A minibinder for glutamate 5-kinase

The starting design is a helical, 66-residue minibinder that lays its first helix along a gammaproteobacterial glutamate 5-kinase. Every structure and outcome here comes from a computed prediction, not a measurement.

Target sequence: MGLRDDLQADLADAFNTDLSDAVTAFTGTRTVASDTDDGIDDWMLPPDAVTDSTLTYSGRGVFDKKFYEDKESATIQITDVLLTCLQNEITEAPYFDDKINGYRVITVTPDPANTSYDIQLRQV

Starting binder: RLYLASRQRIASLYFRYIRQLLDEYAATGDRRALRRARRVWRRLRERFPDDEDMEIYAAYVEPRLQ

Structure prediction before any mutation:
């Protein structure tokens, strides 16, 4: 078992034991524009309507509403929330402008070993 | 040193939870928060004894555990 696997196991153990009272479940969503062109005849073009779909994913993590209080900058608001979650427990990689528990995703930063995400969340 | 930085994120998460518990104790007097903070502080030191920020964490945590 490699060092990355060891780190993943340590983080999961921390979530299950030492940090268990701090861990909450979350749901994320992303609107994905549809590009489907399924016209059958040349004169009968498909409708121009773009059918959006919703990608839904889930995970668990630790929300810290005070992490950014002393870090205000051009890209950080003091009311932003930091979410830390496990990469192997989230069913889809989060991305800019996703919604997680009603917050908008601003940044997603994996740890160097790619075992977790630190997610900057902003009130909509 | 890649793995040290990743372990430091985990240690930081422990510290931030301890800070949350100690702030809750200071605001409410809830001794359950204090007991939990002591337990998690012991675990942080046990699991990450060589973390670069341990002195910073201790300077915050230990006065608030009295």
């Amino acid at each position: 078992m490699g060092l990355r696997d060891d780190l993943q196991a340590d983080l999961a153990d921390a979530f299950n034991t030492d940090l268990s009272d701090a861990v909450t479940a979350f749901t994320g969503t992303r609107t994905v524009a549809s590009d489907t062109d399924d016209g059958i005849d040349d004169w009968m073009l498909p409708p121009d309507a773009v059918t959006d779909s919703t990608l839904t994913y889930s995970g668990r993590g630790v929300f810290d509403k005070k992490f950014y209080e002393d870090k205000e900058s051009a890209t950080i608001q003091i009311t932003d929330v930091l979410l830390t979650c496990l990469q192997n427990e989230i069913t889809e990689a989060p991305y800019f402008d996703d919604k997680i528990n009603g917050y908008r995703v601003i940044t997603v930063t994996p740890d160097p070993a790619n075992t977790s995400y630190d997610i900057q969340l902003r009130q909509v | 040193r890649l793995y040290l930085a990743s372990r430091q994120r985990i240690a930081s998460l422990y510290f931030r939870y301890i800070r949350q518990l100690l702030d809750e104790y200071a605001a409410t007097g809830d001794r359950r928060a204090l007991r939990r903070a002591r337990r998690v502080w012991r675990r942080l030191r046990e699991r990450f004894p060589d973390d670069e920020d341990m002195e910073i964490y201790a300077a915050y945590v230990e006065p608030r555990l009295q």

On that helix, Tyr3, Ile10, Leu13, Tyr14 and Tyr17 cover a largely hydrophobic surface that includes target Leu7, Leu11, Leu19 and Val62. Arginines from the first two helices pair with surrounding target aspartates. Each step mutates the current lead, meaning the best binder so far. Residues belong to the binder unless marked as the target's.

1. Is binding preserved with serine in place of Tyr3, lysine in place of Leu13, glutamine in place of Arg19 and glycine in place of Arg47? No, predicted binding is greatly reduced, and the variant cannot be placed reliably. Leu13 normally nestles among target Phe15, Leu19, Val62 and Thr84, where burying a charge is probably costly, though the other mutations may contribute.

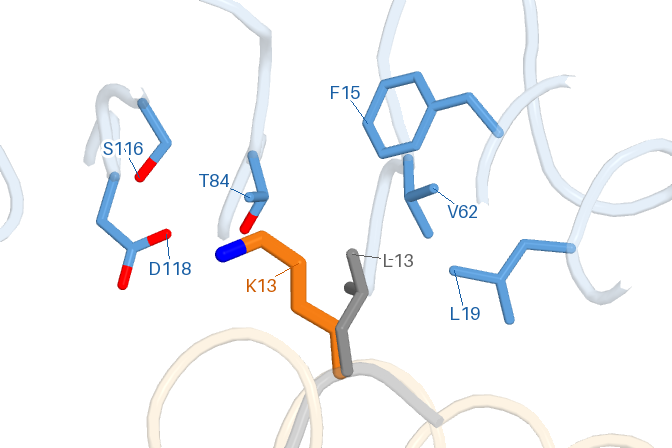
Lysine (orange) in place of Leu13 (gray), overlaid on the starting pose, with target residues including Phe15, Leu19 and Val62 in blue. In every panel, a dashed line is a polar contact in that particular model; the text counts only contacts that most of the models share.

2. Is tyrosine in place of Arg9, with asparagine in place of Arg47, an upgrade? No, it is a large predicted downgrade. Salt bridges from Arg9 to target Asp118 and from Arg47 to target Asp10, Asp13 and Asp18 disappear, and Ser6 lets go of target Asp111. The new neutral side chains make hydrogen bonds, which apparently cannot compensate.

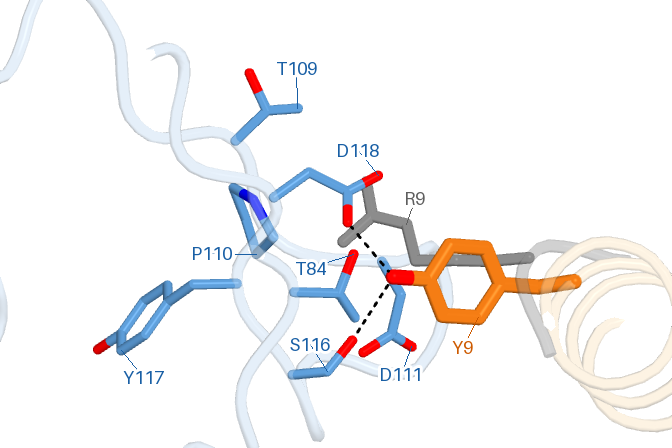
Tyrosine in place of Arg9, near target Asp111, Ser116 and Asp118.

3. How does isoleucine in place of Tyr3 look, together with phenylalanine for Ala5, arginine for Tyr17 and histidine for Arg47? Poor; modelled binding deteriorates. Arg17 gains a salt bridge to target Asp21, but His47 only grazes target Asp18, and Ile3 misses target Arg4 and Ala113. Those losses may outweigh the gain.

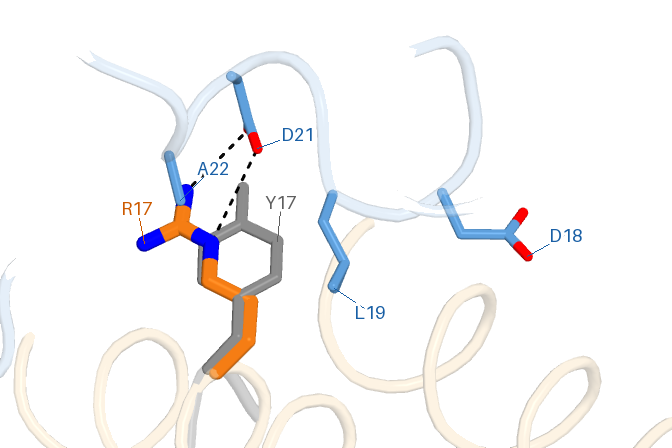
Arginine in place of Tyr17, near target Leu19, Asp21 and Ala22.

4. Does glutamate in place of Ser6 reduce affinity, alongside serine for Tyr14 and tyrosines for Arg16 and Arg43? Yes, predicted affinity falls sharply, and no dependable pose emerges. The mutations remove a packing ring and the partners of target Asp64 and Asp18, while putting an acid at a position facing target Asp111. Any of these could hurt.

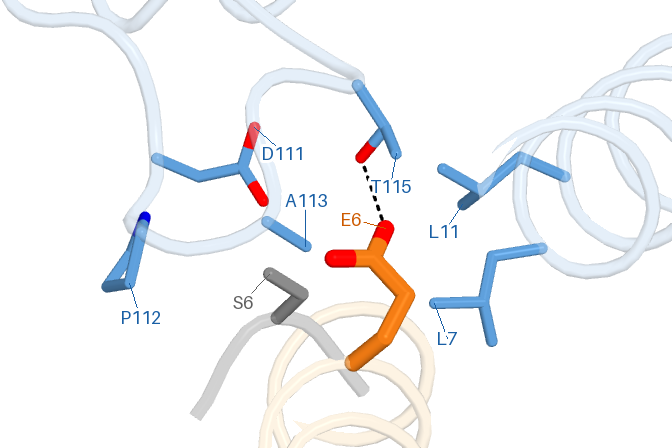
Glutamate in place of Ser6, near target Asp111 and Ala113.

5. What happens to recognition with lysine in place of Arg36 and phenylalanine in place of Arg39? It looks essentially the same in the prediction. Lysine keeps the positive charge and the salt bridge to target Asp21. Arg39 has no stable partner to lose, and the new ring merely brushes target Asp18.

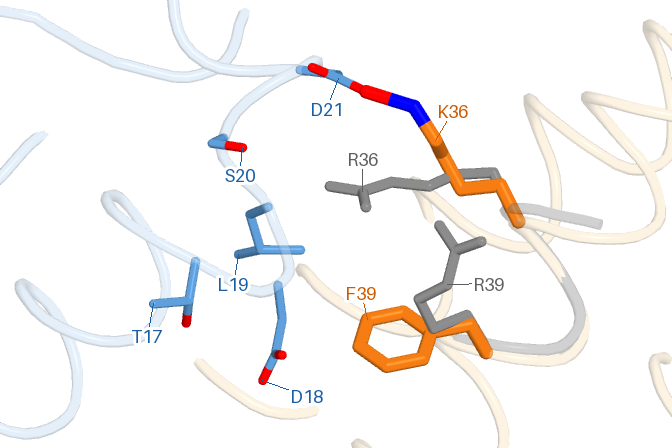
Lysine in place of Arg36 and phenylalanine in place of Arg39, near target Asp18 and Asp21.

6. Is binding preserved with valine in place of Tyr17 and methionine in place of Gln20? Yes, it is predicted to be essentially preserved. Valine still rests against target Leu19 and Ala22, and both new side chains reach target Val62. The extra nonpolar contact brings no clear benefit, so the starting design remains the current lead.

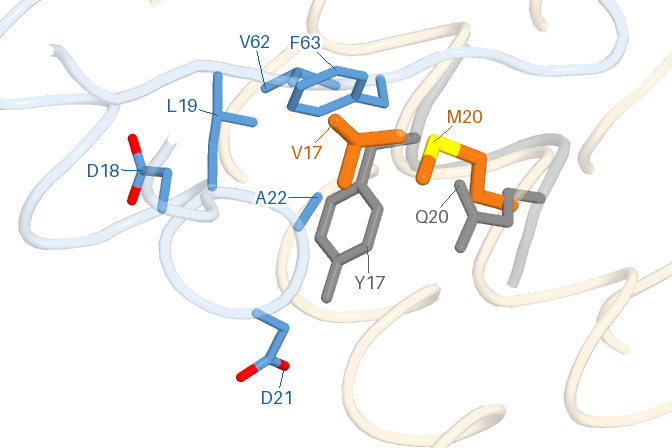
Valine in place of Tyr17 and methionine in place of Gln20, near target Leu19, Ala22 and Val62.

7. Is phenylalanine in place of Ile10 an upgrade, combined with lysine for Arg16, leucine for Tyr17 and serine for Asp23? No, it is a steep computed downgrade. Phe10 reaches further, to target Leu86 and Ser116, while Arg9 loses hydrogen bonds to target Thr109 and Ser116, perhaps through crowding. Lys16 also lacks arginine's salt bridge to target Asp64 and its contact with target Phe67.

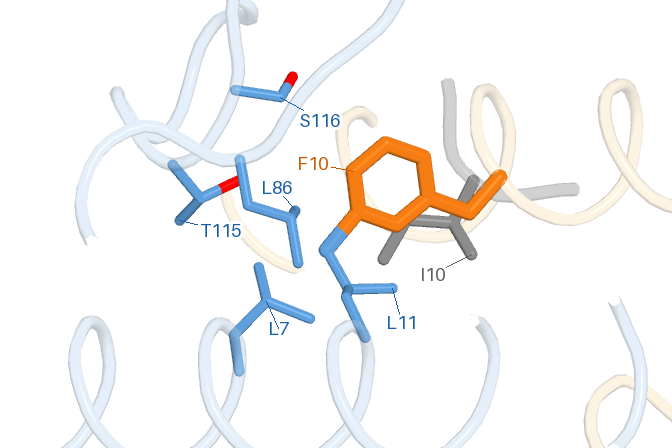
Phenylalanine in place of Ile10, near target Leu11, Leu86 and Ser116.

8. How does isoleucine in place of Tyr14 look, with valine in place of Tyr17? Very poor; predicted binding deteriorates badly. Tyr14 lies against target Ala14, Asp18 and Leu19 and hydrogen-bonds to the aspartate, whereas isoleucine keeps only the leucine contact. Since Val17 is tolerated in step 6, suspicion falls on position 14, though it is not tested alone.

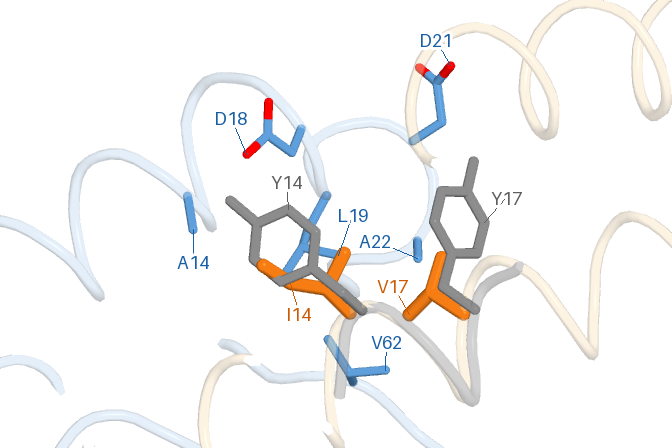
Isoleucine in place of Tyr14 and valine in place of Tyr17, near target Ala14, Asp18 and Leu19.

9. Does alanine in place of Tyr3, with leucine in place of Arg9, reduce affinity? No, computed affinity seems steady. Alanine touches only target Leu3, and leucine gives up arginine's hydrogen bonds and its salt bridge to target Asp118. The contacts do not explain this tolerance, but it cautions against blaming step 2 on that bridge alone.

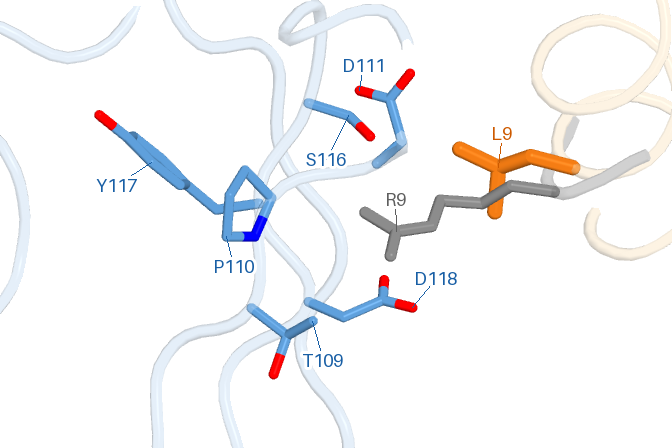
Leucine in place of Arg9, near target Asp111, Ser116 and Asp118.

10. How is recognition affected by valine in place of Tyr17 and phenylalanine in place of Leu21? Predicted recognition improves. Valine adds contact with target Val62, and Phe21 settles on target Asp21 and Ala22, where leucine makes no lasting contact. A smaller side chain at 17 may leave room for a ring one helical turn away. Both mutations are carried forward as the current lead.

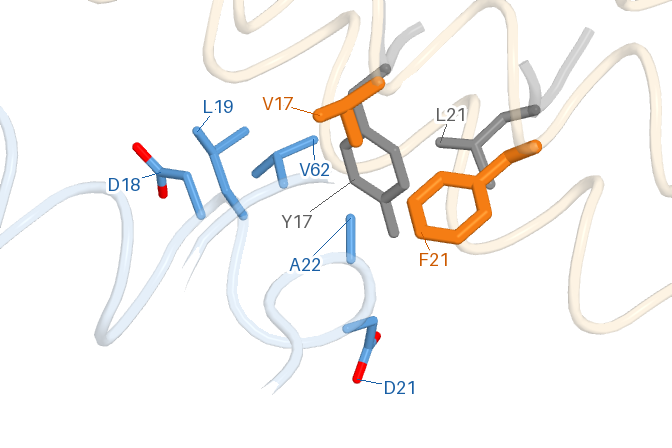
Valine in place of Tyr17 and phenylalanine in place of Leu21, near target Asp21, Ala22 and Val62.

11. Is binding preserved with alanine in place of Leu2, glutamate for Ala5, methionine for Gln20 and lysine for Arg47? Preserved and improved, the prediction says. Met20 trades a hydrogen bond to the backbone of target Phe63 for packing against target Val62. Ala2 and Glu5 touch target Pro112, Lys47 keeps the bridge to target Asp18, and Ser6 regains hydrogen bonds to target Asp111 and Ala113. No single mutation can claim the gain, and all four join the current lead.

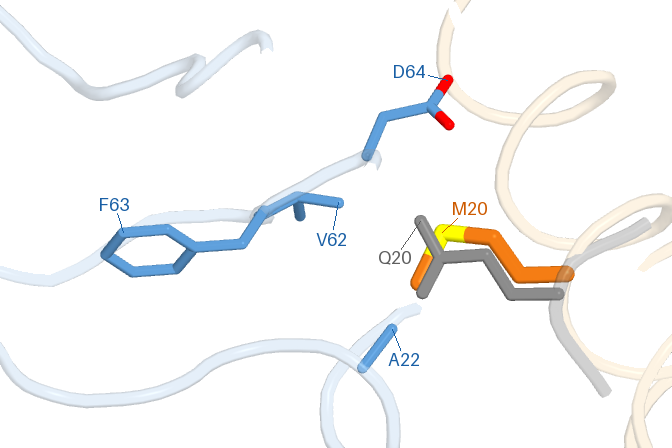
Methionine in place of Gln20, near target Val62 and Phe63.

12. Is arginine in place of Tyr3, with glutamate in place of Asp23, an upgrade over the current lead? No, it is a predicted downgrade. Arg3 keeps contact with target Leu3 but loses target Leu7, and Glu23 touches target Lys66 without aspartate's salt bridge. A charge may suit the leucines poorly, or the longer acid may be misaligned.

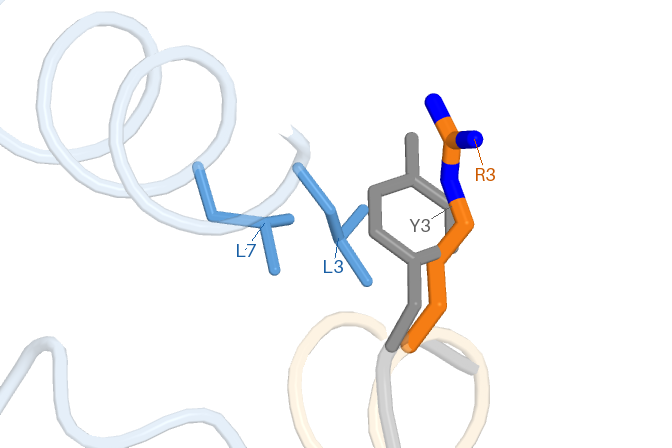
Arginine in place of Tyr3, near target Leu3 and Leu7.

13. How does lysine in place of Arg36 look, with isoleucine in place of Leu65? Unremarkable, with modelled binding about unchanged. Lys36 still touches target Asp21, although the salt bridge is gone, suggesting that this pairing is dispensable here. Neither side chain at 65, on the third helix, engages the target. The current lead stands.

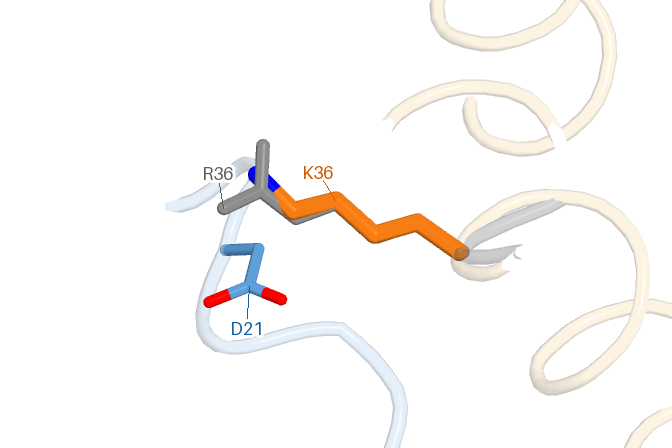
Lysine in place of Arg36, near target Asp21.

14. Does valine in place of Tyr3, with tyrosine in place of Ser6, reduce affinity? Yes, affinity is expected to decrease. Valine falls short of target Leu7. Tyr6 reaches that leucine and target Thr115 but forfeits serine's hydrogen bonds to target Asp111 and Ala113, so this target loop may prefer a small polar partner.

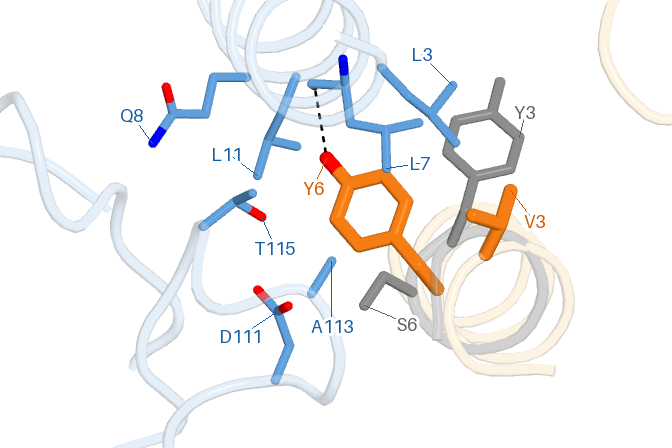
Tyrosine in place of Ser6 and valine in place of Tyr3, near target Leu7, Asp111 and Thr115.

15. What becomes of recognition with glutamine in place of Ala2, valine for Arg7, tryptophan for Arg16 and isoleucine for Lys47? Predicted recognition suffers. Trp16 leans on target Phe67 and Leu82 but loses arginine's links to target Asp64 and Thr84. Ile47 cannot form a salt bridge with target Asp18, and Val7 hardly reaches target Leu7. Shedding positive charge plausibly hurts against so acidic a surface.

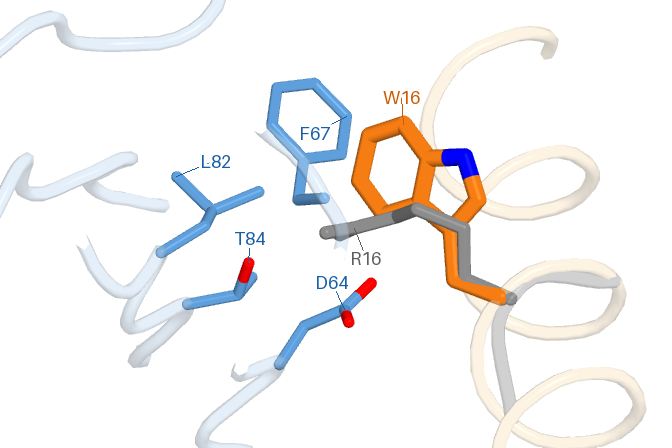
Tryptophan in place of Arg16, near target Asp64, Phe67 and Leu82.

16. Is binding preserved with valine in place of Ala2, tryptophan for Tyr3, leucine for Arg7 and glutamate for Tyr14? No, computed binding is much reduced. Val2 and Trp3 broaden their contacts, and binder Leu7 still meets target Leu7. Glu14, however, loses tyrosine's close packing and its hydrogen bond to target Asp18, which may now repel it. That reading fits steps 4 and 8.

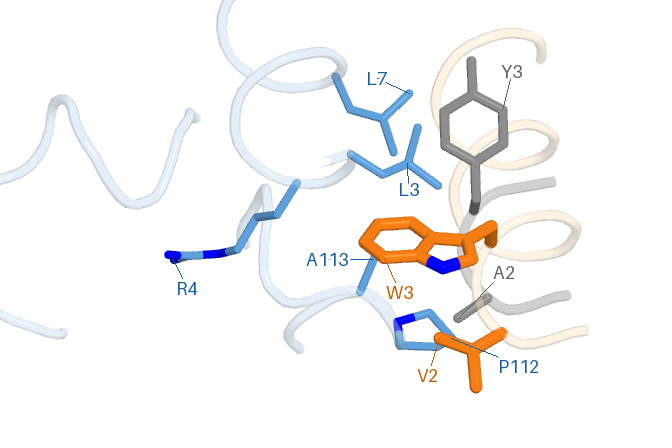
Tryptophan in place of Tyr3 and valine in place of Ala2, near target Leu3, Leu7 and Pro112.

17. Is serine in place of Ala2 an upgrade, with tyrosine for Val17, glutamine for Met20 and leucine for Phe21? No, it is a predicted downgrade. Ser2 still touches target Pro112, but restoring the starting residues at 17, 20 and 21 removes their packing against target Val62 and leaves position 21 without a partner. This supports, without proving, their value as a group.

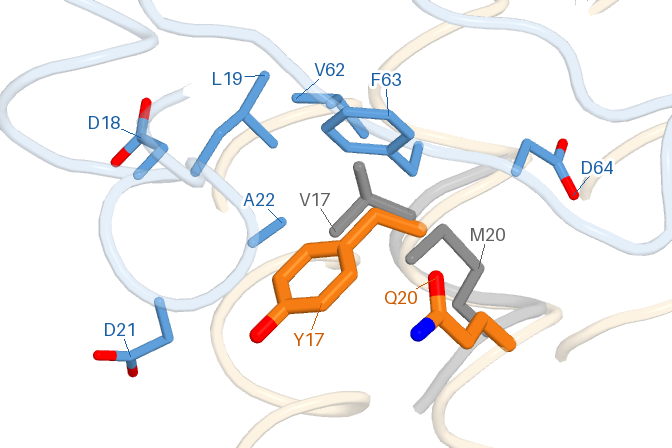
Tyrosine in place of Val17 and glutamine in place of Met20, near target Ala22, Val62 and Phe63.

The best design is the one from step 11, predicted to bind far better than the start. Its new residues are Ala2, Glu5, Val17, Met20, Phe21 and Lys47.

Final binder: RAYLESRQRIASLYFRVIRMFLDEYAATGDRRALRRARRVWRRLREKFPDDEDMEIYAAYVEPRLQ

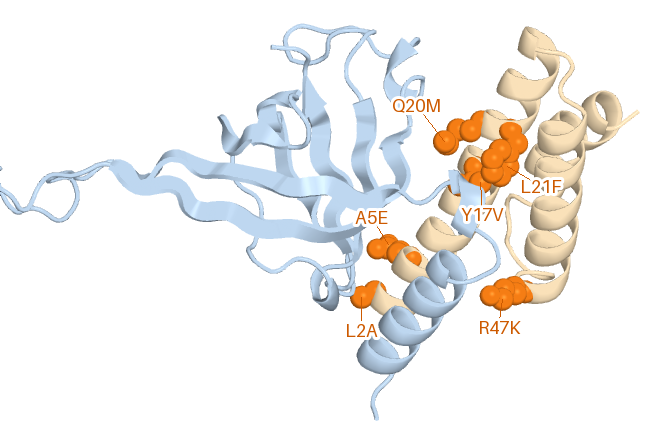
The final complex, with the target pale blue, the binder pale orange and side chains that differ from the start as orange spheres.

What does this target want from a binder? The predictions favor a helix with a nonpolar middle: Ile10 against target Leu11, Leu13 against target Leu19 and Val62, and compact Val17 grouped with Met20 and Phe21 over target Ala22 and Val62. They also favor tyrosine at 14, which both packs and hydrogen-bonds, and a small polar residue at 6. Around this core, they favor positive side chains, with Arg16 facing target Asp64, and Arg43 and Lys47 facing target Asp18. Positions 3, 9 and 36 tolerate some substitutions.

Designs fare worse in the predictions when they put charge at 13, add bulk at 6 or 10, replace Tyr14 or Arg16, or lose the positive charge at 47. Each of those mutations comes with others, so these cautions remain inferences.